# An antibody Fv against a helix-turn-helix protein

The starting design is an antibody Fv whose loops sit across a helical face of its target, a helix-turn-helix domain-containing protein from Actinomycetes. Every structure, gain and loss described here is a computational estimate, not a measurement.

Target sequence: MDYLTTNEVAERYRTSPGTVRYWRHIGYGPKSVKAGRRVLYPAAEITKFDEQLAGQQTKGGGGRAA

Starting design: VH: QVQLVQSGAEVKKPGSSVKVSCKASGGTFSNYIIHWVRQAPGQGLEWMGGIIPIRGVTDYNQRFKGRVTITADESTSTAYMELSSLRSEDTAVYYCARPAQSFEDGLILAYWGQGTLVTVSS VL: DIVMTQTPLSLSVTPGQPASISCRSSQSLLDSDGRTELHWYLQKPGQSPQLLIYFLSNRASGVPDRFSGSGSGTDFTLKISRVEAEDVGVYYCMQTRQAPFTFGQGTKLEIK

Predicted starting complex, target first:
């Protein structure tokens, strides 16, 4: 299973590592796991978050609840 | 360029509520943190909280817990801050602020609204 | 909460002379990524605050190079090498290392 670091997540979403840490604090963004002292993001969680972002940018003519 | 335009000044009585709006233009709204900062007359700046509009995810300064509600409407690109149970100490200028679209740190307040004066007096 | 303490709270400077403003945090602002989460804002009279310096020492777009920021994990300095009339206002340091985000009390810069 592939994992991303906080820095790699920040690069992917064109933001800073500080912002990604704040996302974790407030419960926003891809879900993470701890591996010892490190925080890692499973690729599956990145995919889930990407799909959520893509769905939110879509303005279907009445399919908003789907 | 991102612009943040706030609603106009308000005069309120103690015990009432106020809701200040912040309309964003010139950029993407839903993914950027909108912060609220206030400044009492002759005083410094105080962070009140913020919202990420896309999911309505909020964070509040505990000093305001129970009295502050921050919301956003993606369809109008507008954030709102509501402060309830107003007291004279809540007389202040209220600012909204957000990061730059150049994807700098979401916690660096690059753009500021013009401020909204809220006066609480009997 | 991280307490930010600015000194002095008021500063009166002859034009063309240097100025120095100190900011101290109750906890380290150094992140595990090597960035210092300390920023400076200027509020000119009658205006909204404006970003001046971010991540300790980076000048925001349009900020003259007479402004510089430096410091360590808890002790920070904003320097103006030659004060000009347009520099009048209140300077605030701000930490974003930990919510709630907090500002220093402000330093009012005036021209003698």
């Amino acid at each position: 299973m592939d994992y991303l670091t906080t820095n790699e997540v920040a690069e992917r979403y064109r933001t800073s590592p500080g912002t990604v840490r704040y996302w974790r604090h407030i419960g926003y963004g891809p879900k993470s796991v701890k591996a010892g002292r490190r925080v890692l993001y499973p690729a599956a969680e990145i995919t889930k978050f990407d799909e959520q972002l893509a769905g939110q940018q879509t303005k279907g003519g009445g399919g908003r609840a789907a | 360029q991102v612009q943040l335009v706030q609603s106009g000044a308000e005069v309120k009585k103690p015990g009432s509520s106020v809701k200040v709006s912040c309309k964003a233009s010139g950029g993407t709204f839903s993914n950027y943190i909108i912060h609220w900062v206030r400044q009492a007359p002759g005083q410094g700046l105080e962070w009140m909280g913020g919202i990420i509009p896309i999911r309505g995810v909020t964070d509040y300064n505990q000093r305001f817990k129970g009295r502050v509600t921050i919301t956003a409407d993606e369809s109008t690109s507008t954030a709102y801050m509501e402060l309830s149970s107003l007291r004279s100490e809540d007389t202040a200028v209220y600012y909204c602020a957000r990061p730059a679209q150049s994807f700098e740190d979401g916690l660096i307040l690059a753009y500021w609204g013009q401020g909204t004066l809220v006066t609480v007096s009997s | 909460d991280i307490v930010m303490t600015q000194t002095p709270l008021s500063l009166s400077v002859t034009p063309g002379q240097p100025a120095s403003i100190s900011c101290r945090s109750s906890q380290s602002l150094l992140d595990s990524d090597g960035r210092t989460e300390l920023h400076w804002y200027l509020q000119k009279p009658g205006q909204s605050p404006q970003l001046l310096i971010y991540f300790l020492s980076n000048r925001a777009s349009g900020v003259p190079d007479r402004f510089s920021g430096s410091g360590s994990g808890t002790d920070f300095t904003l320097k103006i090498s030659r004060v000009e009339a347009e520099d009048v206002g209140v300077y605030y340091c701000m930490q974003t290392r930990q919510a709630p985000f907090t500002f220093g009390q402000g330093t009012k810069l005036e021209i003698k």

Numbering is sequential along each chain. Heavy-chain Ile33 and Leu107 and light-chain Phe101 gather around target Tyr22, which also hydrogen-bonds to heavy-chain Asp59. Heavy-chain Ile52, Ile54 and Val57 cover the patch formed by target Ile26 and Tyr28. On the polar side, CDR-H3 hydrogen-bonds to target Ser16 and Thr19, while light-chain Asp31 and Glu37 form salt bridges with target Arg21.

Each design is made from the best one so far, the incumbent, and compared with it.

## The light-chain loops and CDR-H2

Light-chain Asp33Glu + Ala99Val comes out behind the starting design in the prediction. Asp33 in CDR-L1 rests against target Pro17, and Ala99 in CDR-L3 grazes target Tyr22 and His25. Both replacements add bulk, but the variant cannot be placed reliably on the target, so its contacts are unknown.

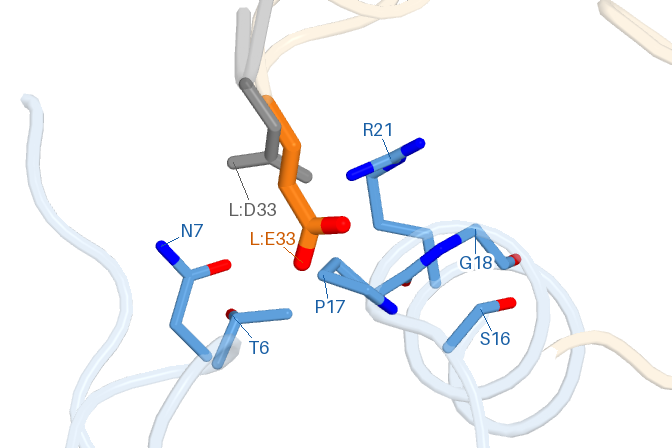
Light-chain Asp33Glu is overlaid on the earlier pose, with the old side chain gray, the new one orange, and target residues including Pro17 and Arg21 blue. Here and below, any dashes link polar atoms that lie close in one sampled model; the text goes by what most predictions agree on, which may be fewer bonds.

Heavy-chain Ile54Asn + light-chain Phe101Trp also comes out behind. Ile54 in CDR-H2 lies against target Tyr28 and Gln56, and Phe101 in CDR-L3 against target Tyr22. No dependable pose emerges. Asparagine may give up nonpolar packing, or the larger tryptophan ring may fit poorly.

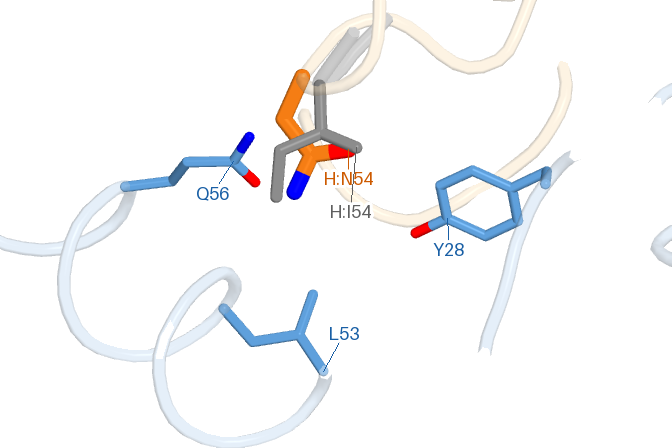
Heavy-chain Ile54Asn is overlaid near target Tyr28, Leu53 and Gln56.

## The polar patch around target Thr19

The prediction puts heavy-chain Gly106Asp + light-chain Asp33Glu far ahead, and this design becomes the incumbent. Gly106 in CDR-H3 offers only a backbone hydrogen bond to target Thr19. Aspartate keeps that bond and adds packing against Thr19, a hydrogen bond to target Thr15 and a salt bridge with target Arg64. The longer light-chain Glu33 still touches target Pro17, and now also reaches target Asn7 and pairs with target Arg21.

The pose shifts, bringing heavy-chain Asn31 and Tyr32 against target Arg64. Matching acids to arginines plausibly explains the gain, although neither replacement is tested alone. Asp33Glu also appears in a design that falls behind, so it does not guarantee an advantage.

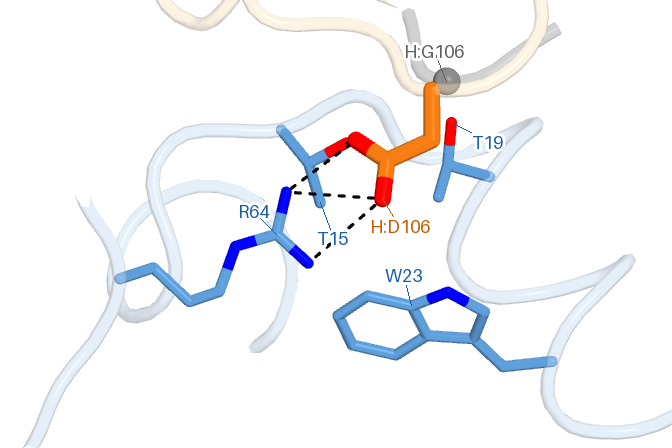
Heavy-chain Gly106Asp is shown with target Thr15, Thr19, Trp23 and Arg64.

## CDR-H1 and CDR-H2

With heavy-chain Gly27Trp + Asn31Gln, the design comes out far behind the new incumbent. Both CDR-H1 positions face the target's tail: Gly27 brushes target Ala66, and Asn31 hydrogen-bonds with target Gly63 and Arg64. The new pose is uncertain. Tryptophan may restrict the loop, or the longer glutamine may misplace its amide.

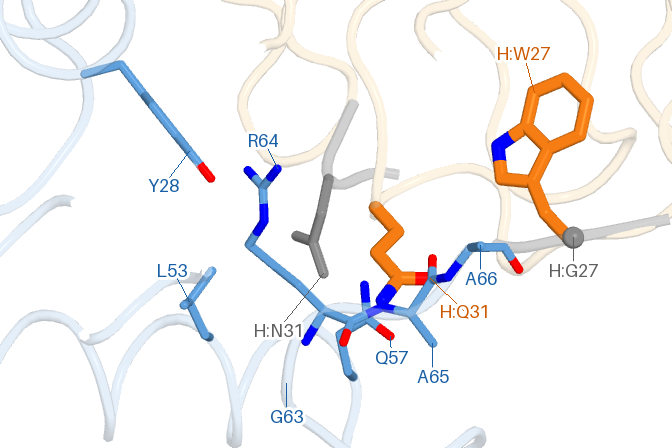
Heavy-chain Gly27Trp + Asn31Gln is overlaid near target Gly63, Arg64 and Ala66.

Heavy-chain Ser30Asn + Val57Met falls far behind in the prediction. Ser30 has no lasting contact, whereas Val57 sits against target Ile26 and Tyr28. A compact valine may suit this patch better than a long, flexible methionine, but there is no reliable pose to confirm it.

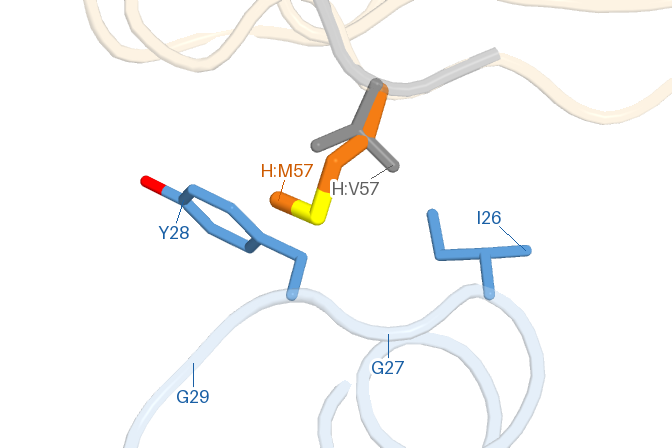
Heavy-chain Val57Met is overlaid beside target Ile26 and Tyr28.

Heavy-chain Ile52Val + light-chain Phe55Val likewise comes out far behind. Ile52 contacts target Ile26 and Tyr28, while Phe55 in CDR-L2 only skims target Ser16. Both replacements stay hydrophobic but shrink. Lost packing is a reasonable guess, though the variant's placement is unresolved.

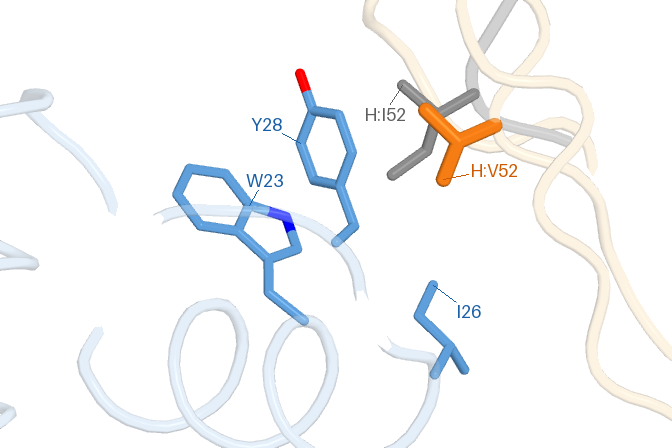
Heavy-chain Ile52Val is shown with target Trp23, Ile26 and Tyr28.

The design carrying heavy-chain Gly27Tyr + Ile33Leu lands far behind. Gly27 hardly meets target Ala66, but Ile33 belongs to the cluster around target Tyr22. Leucine branches differently from isoleucine and may fit that ring less well. With no settled pose, the aromatic replacement of Gly27 is just as suspect.

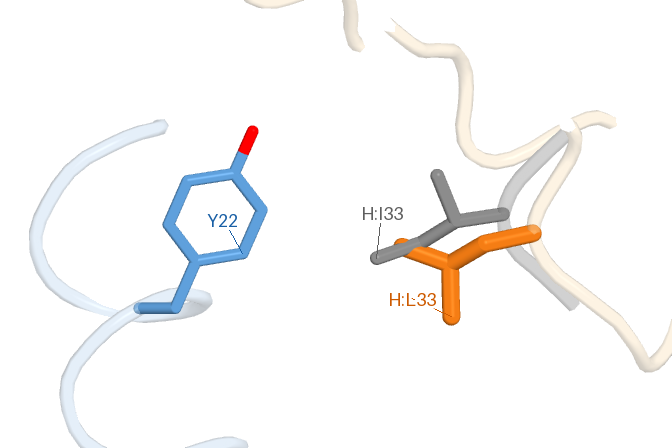
Heavy-chain Ile33Leu is overlaid next to target Tyr22.

## CDR-H3 and the surrounding loops

Heavy-chain Tyr32Val + Asp105Lys comes out far behind in the prediction. Tyr32 lies along target Arg64 and Ala65 and hydrogen-bonds to the latter's backbone. Asp105 hydrogen-bonds to target Ser16 and Thr19. The new contacts are undetermined, but valine lacks tyrosine's ring and hydroxyl, and a lysine side chain cannot accept hydrogen bonds as a carboxylate does.

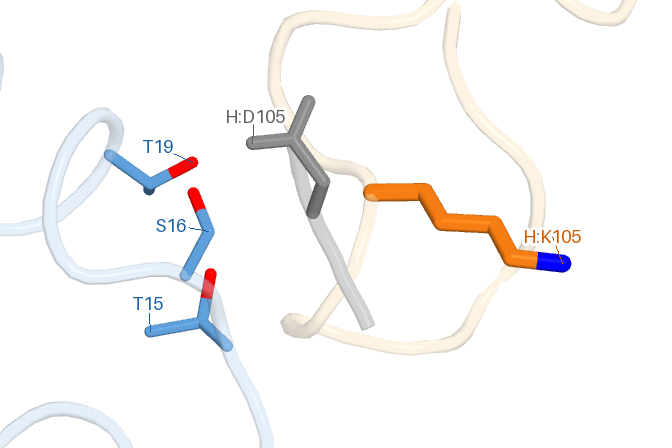
Heavy-chain Asp105Lys is shown with target Thr15, Ser16 and Thr19.

The prediction places heavy-chain Thr58Trp + Leu107Asn far behind. Thr58 in CDR-H2 makes only glancing contact with target Ile26, while Leu107 presses on target Tyr22. No trustworthy pose results. A polar amide is probably a poor substitute for leucine against the ring, although the bulky tryptophan could also interfere.

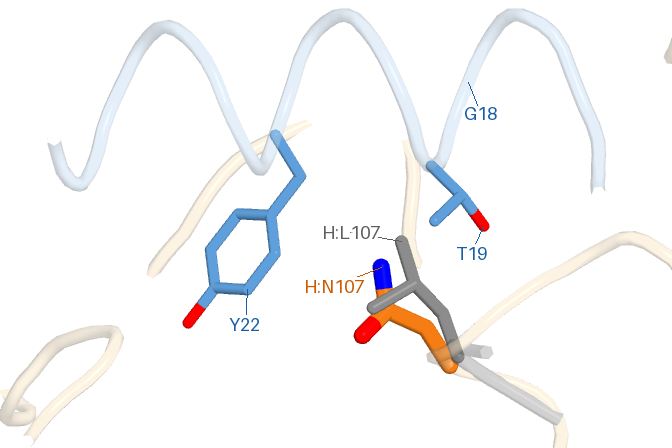
Heavy-chain Leu107Asn is overlaid near target Gly18, Thr19 and Tyr22.

Heavy-chain Ile52Pro + Glu104Thr ends up far behind as well. Ile52 covers target Ile26 and Tyr28. Glu104 lies against target Arg14 and Thr15 and shares a backbone-to-backbone hydrogen bond with target Ser16. Proline and the branched threonine both change backbone preferences and might distort their loops, but the modelled complex is too uncertain to tell.

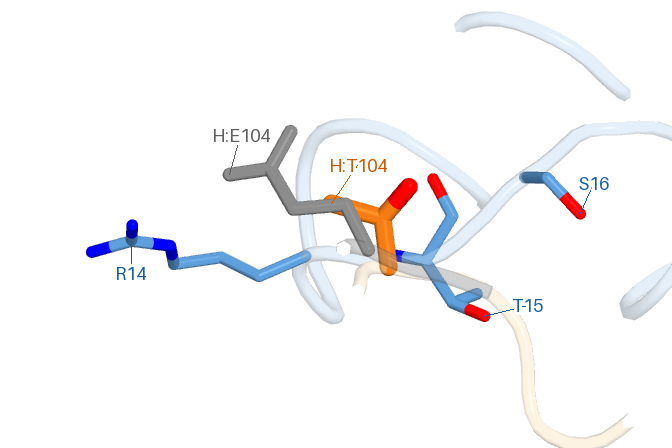
Heavy-chain Glu104Thr is overlaid beside target Arg14, Thr15 and Ser16.

With heavy-chain Asp106His + light-chain Glu37His, the design comes out far behind. Asp106 links target Thr15, Thr19 and Arg64, whereas Glu37 in this incumbent merely grazes target Gly18. The variant has no clear pose. Histidine is larger than aspartate and mostly neutral, so losing the salt bridge to target Arg64 is one plausible cost.

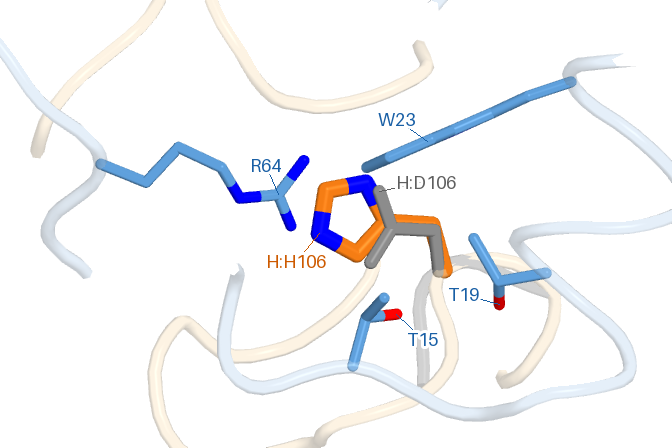
Heavy-chain Asp106His is overlaid among target Thr15, Thr19, Trp23 and Arg64.

Heavy-chain Ser30Asp + Leu107Asn trails far behind in the prediction. Ser30 has no steady partner to lose, but Leu107 contacts target Tyr22, and again the variant cannot be placed. Two unfavorable designs now share Leu107Asn, which strengthens the case for a hydrophobic side chain here without isolating its effect.

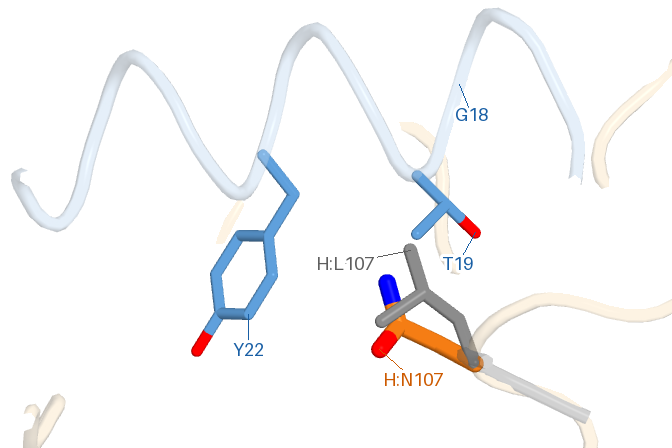
Heavy-chain Leu107Asn is laid onto the earlier pose by target Gly18, Thr19 and Tyr22.

Heavy-chain Asp105Thr + light-chain Phe55His comes out far behind. Both original residues meet target Ser16, Phe55 faintly and Asp105 through a hydrogen bond, with another to target Thr19. Threonine can hydrogen-bond too, but may not bridge these residues as a carboxylate can. The uncertain pose leaves this open.

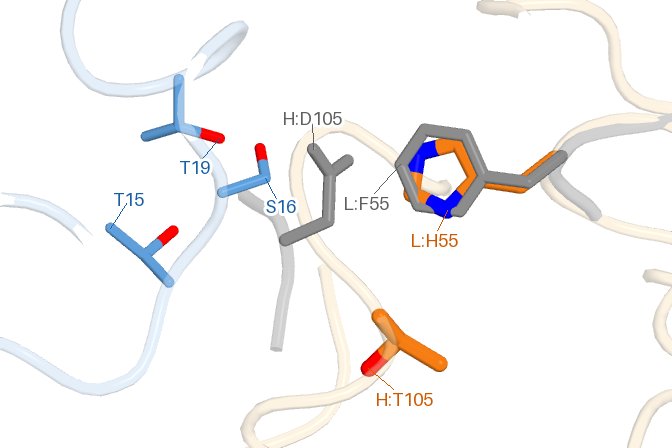
Heavy-chain Asp105Thr + light-chain Phe55His is overlaid near target Thr15, Ser16 and Thr19.

## The flanks of the interface

The prediction leaves light-chain Glu33Met + Ala99Phe far behind. Glu33 touches target Asn7 and Pro17 and forms a salt bridge with target Arg21, which methionine cannot do. Ala99 sits just within reach of target Tyr22 and His25, where phenylalanine may be too large. No reliable pose is available, but both designs that enlarge Ala99 lose ground.

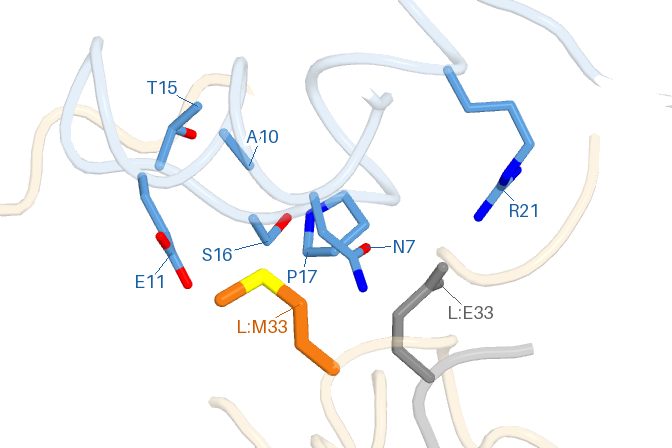
Light-chain Glu33Met is shown with target Asn7, Pro17 and Arg21.

Heavy-chain Tyr32Asn + Val57Trp also comes out far behind. It removes the ring lying along target Arg64 and Ala65, and puts a large one where valine meets target Ile26 and Tyr28. Its own contacts are unresolved. Together with the earlier replacements at these positions, the result is consistent with a preference for tyrosine at 32 and a compact residue at 57.

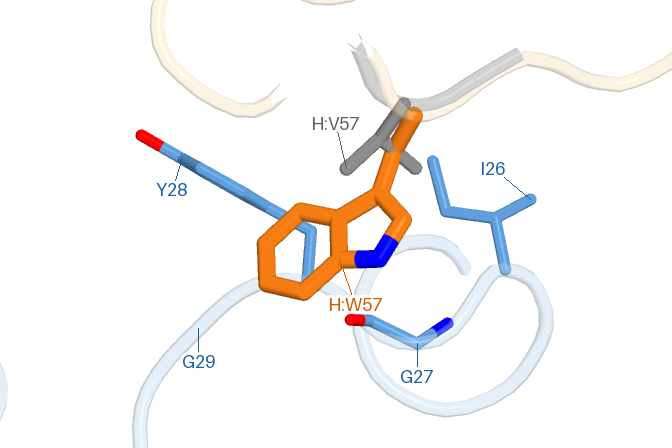
Heavy-chain Val57Trp is overlaid beside target Ile26 and Tyr28.

Heavy-chain Asn31Asp + light-chain Glu37Tyr comes out ahead in the prediction, and both replacements pass into the incumbent. Asp31 gives up asparagine's hydrogen bond to target Gly63, but stays against target Arg64 and hydrogen-bonds to its backbone. A negative charge may suit that neighborhood, although no salt bridge appears there.

Where light-chain Glu37 only brushes target Gly18, Tyr37 rests on it and hydrogen-bonds to both its backbone and target Arg21. Glycine leaves the helix surface open, which plausibly makes room for a flat ring. Light-chain Glu33 meanwhile loses contact with target Pro17. How the two replacements share the gain is unknown.

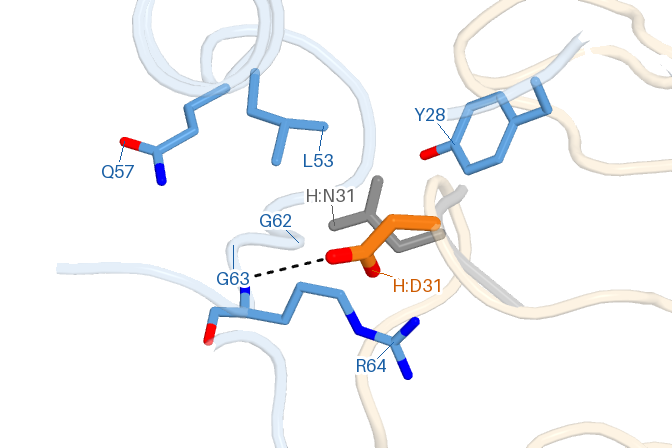
Heavy-chain Asn31Asp is shown with target Gly62, Gly63 and Arg64.

Heavy-chain Ser30Arg + Ile54Glu falls far behind this incumbent. Ser30 still lacks a stable contact, and Ile54 lies against target Tyr28 and Gln56. The variant yields no dependable pose. Like asparagine before it, glutamate puts a polar group where isoleucine covers a ring, which may be costly, though the added arginine could contribute.

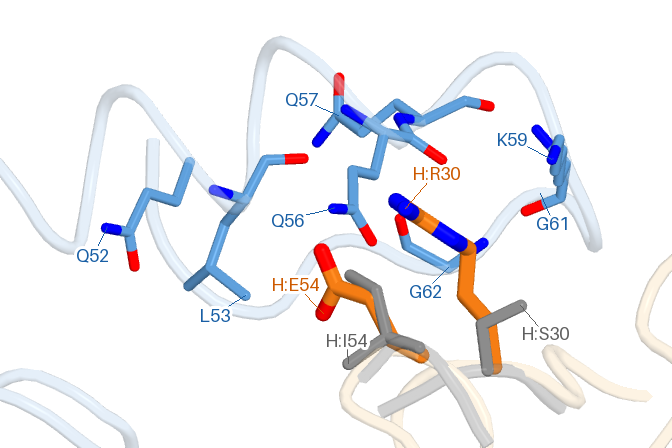
Heavy-chain Ser30Arg + Ile54Glu is overlaid near target Gln52, Leu53, Gln56 and Lys59.

## The interface as a whole

The best design carries heavy-chain Asn31Asp + Gly106Asp and light-chain Asp33Glu + Glu37Tyr. It comes out far ahead of the starting design, and its interface is predicted with confidence.

Final design: VH: QVQLVQSGAEVKKPGSSVKVSCKASGGTFSDYIIHWVRQAPGQGLEWMGGIIPIRGVTDYNQRFKGRVTITADESTSTAYMELSSLRSEDTAVYYCARPAQSFEDDLILAYWGQGTLVTVSS VL: DIVMTQTPLSLSVTPGQPASISCRSSQSLLDSEGRTYLHWYLQKPGQSPQLLIYFLSNRASGVPDRFSGSGSGTDFTLKISRVEAEDVGVYYCMQTRQAPFTFGQGTKLEIK

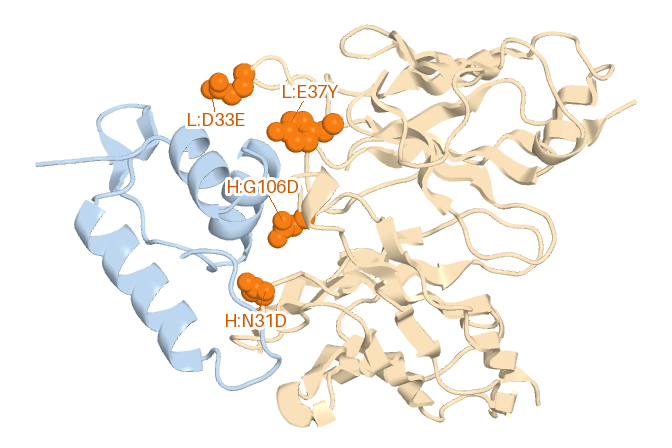
The final complex shows the target in pale blue and the binder in pale orange, with side chains that differ from the start as orange spheres.

The predictions favor closely fitted hydrophobic side chains over the target's tyrosines: heavy-chain Ile33 and Leu107 and light-chain Ala99 and Phe101 around target Tyr22, and heavy-chain Ile52, Ile54 and Val57 over target Tyr28. Heavy-chain Asp59 and Arg55 border this region with hydrogen bonds to target Tyr22 and Gln52, respectively.

Around the target's hydroxyl groups and arginines, they favor acids. Heavy-chain Asp105 serves target Ser16 and Thr19, heavy-chain Asp106 links target Thr15 and Arg64, and light-chain Asp31 pairs with target Arg21. Heavy-chain Asp31 and Tyr32 also lie against target Arg64, and light-chain Tyr37 covers target Gly18. The charge of light-chain Glu33 has less support, since in the final model it only touches target Asn7.

The predictions argue against polar residues at heavy-chain 54 and 107, reshaping heavy-chain Ile33 or Ile52, removing the CDR-H3 acids or heavy-chain Tyr32, and adding bulk at heavy-chain 27 and 57 or light-chain 99. Because the replacements come in pairs, each of these single-position preferences remains an inference.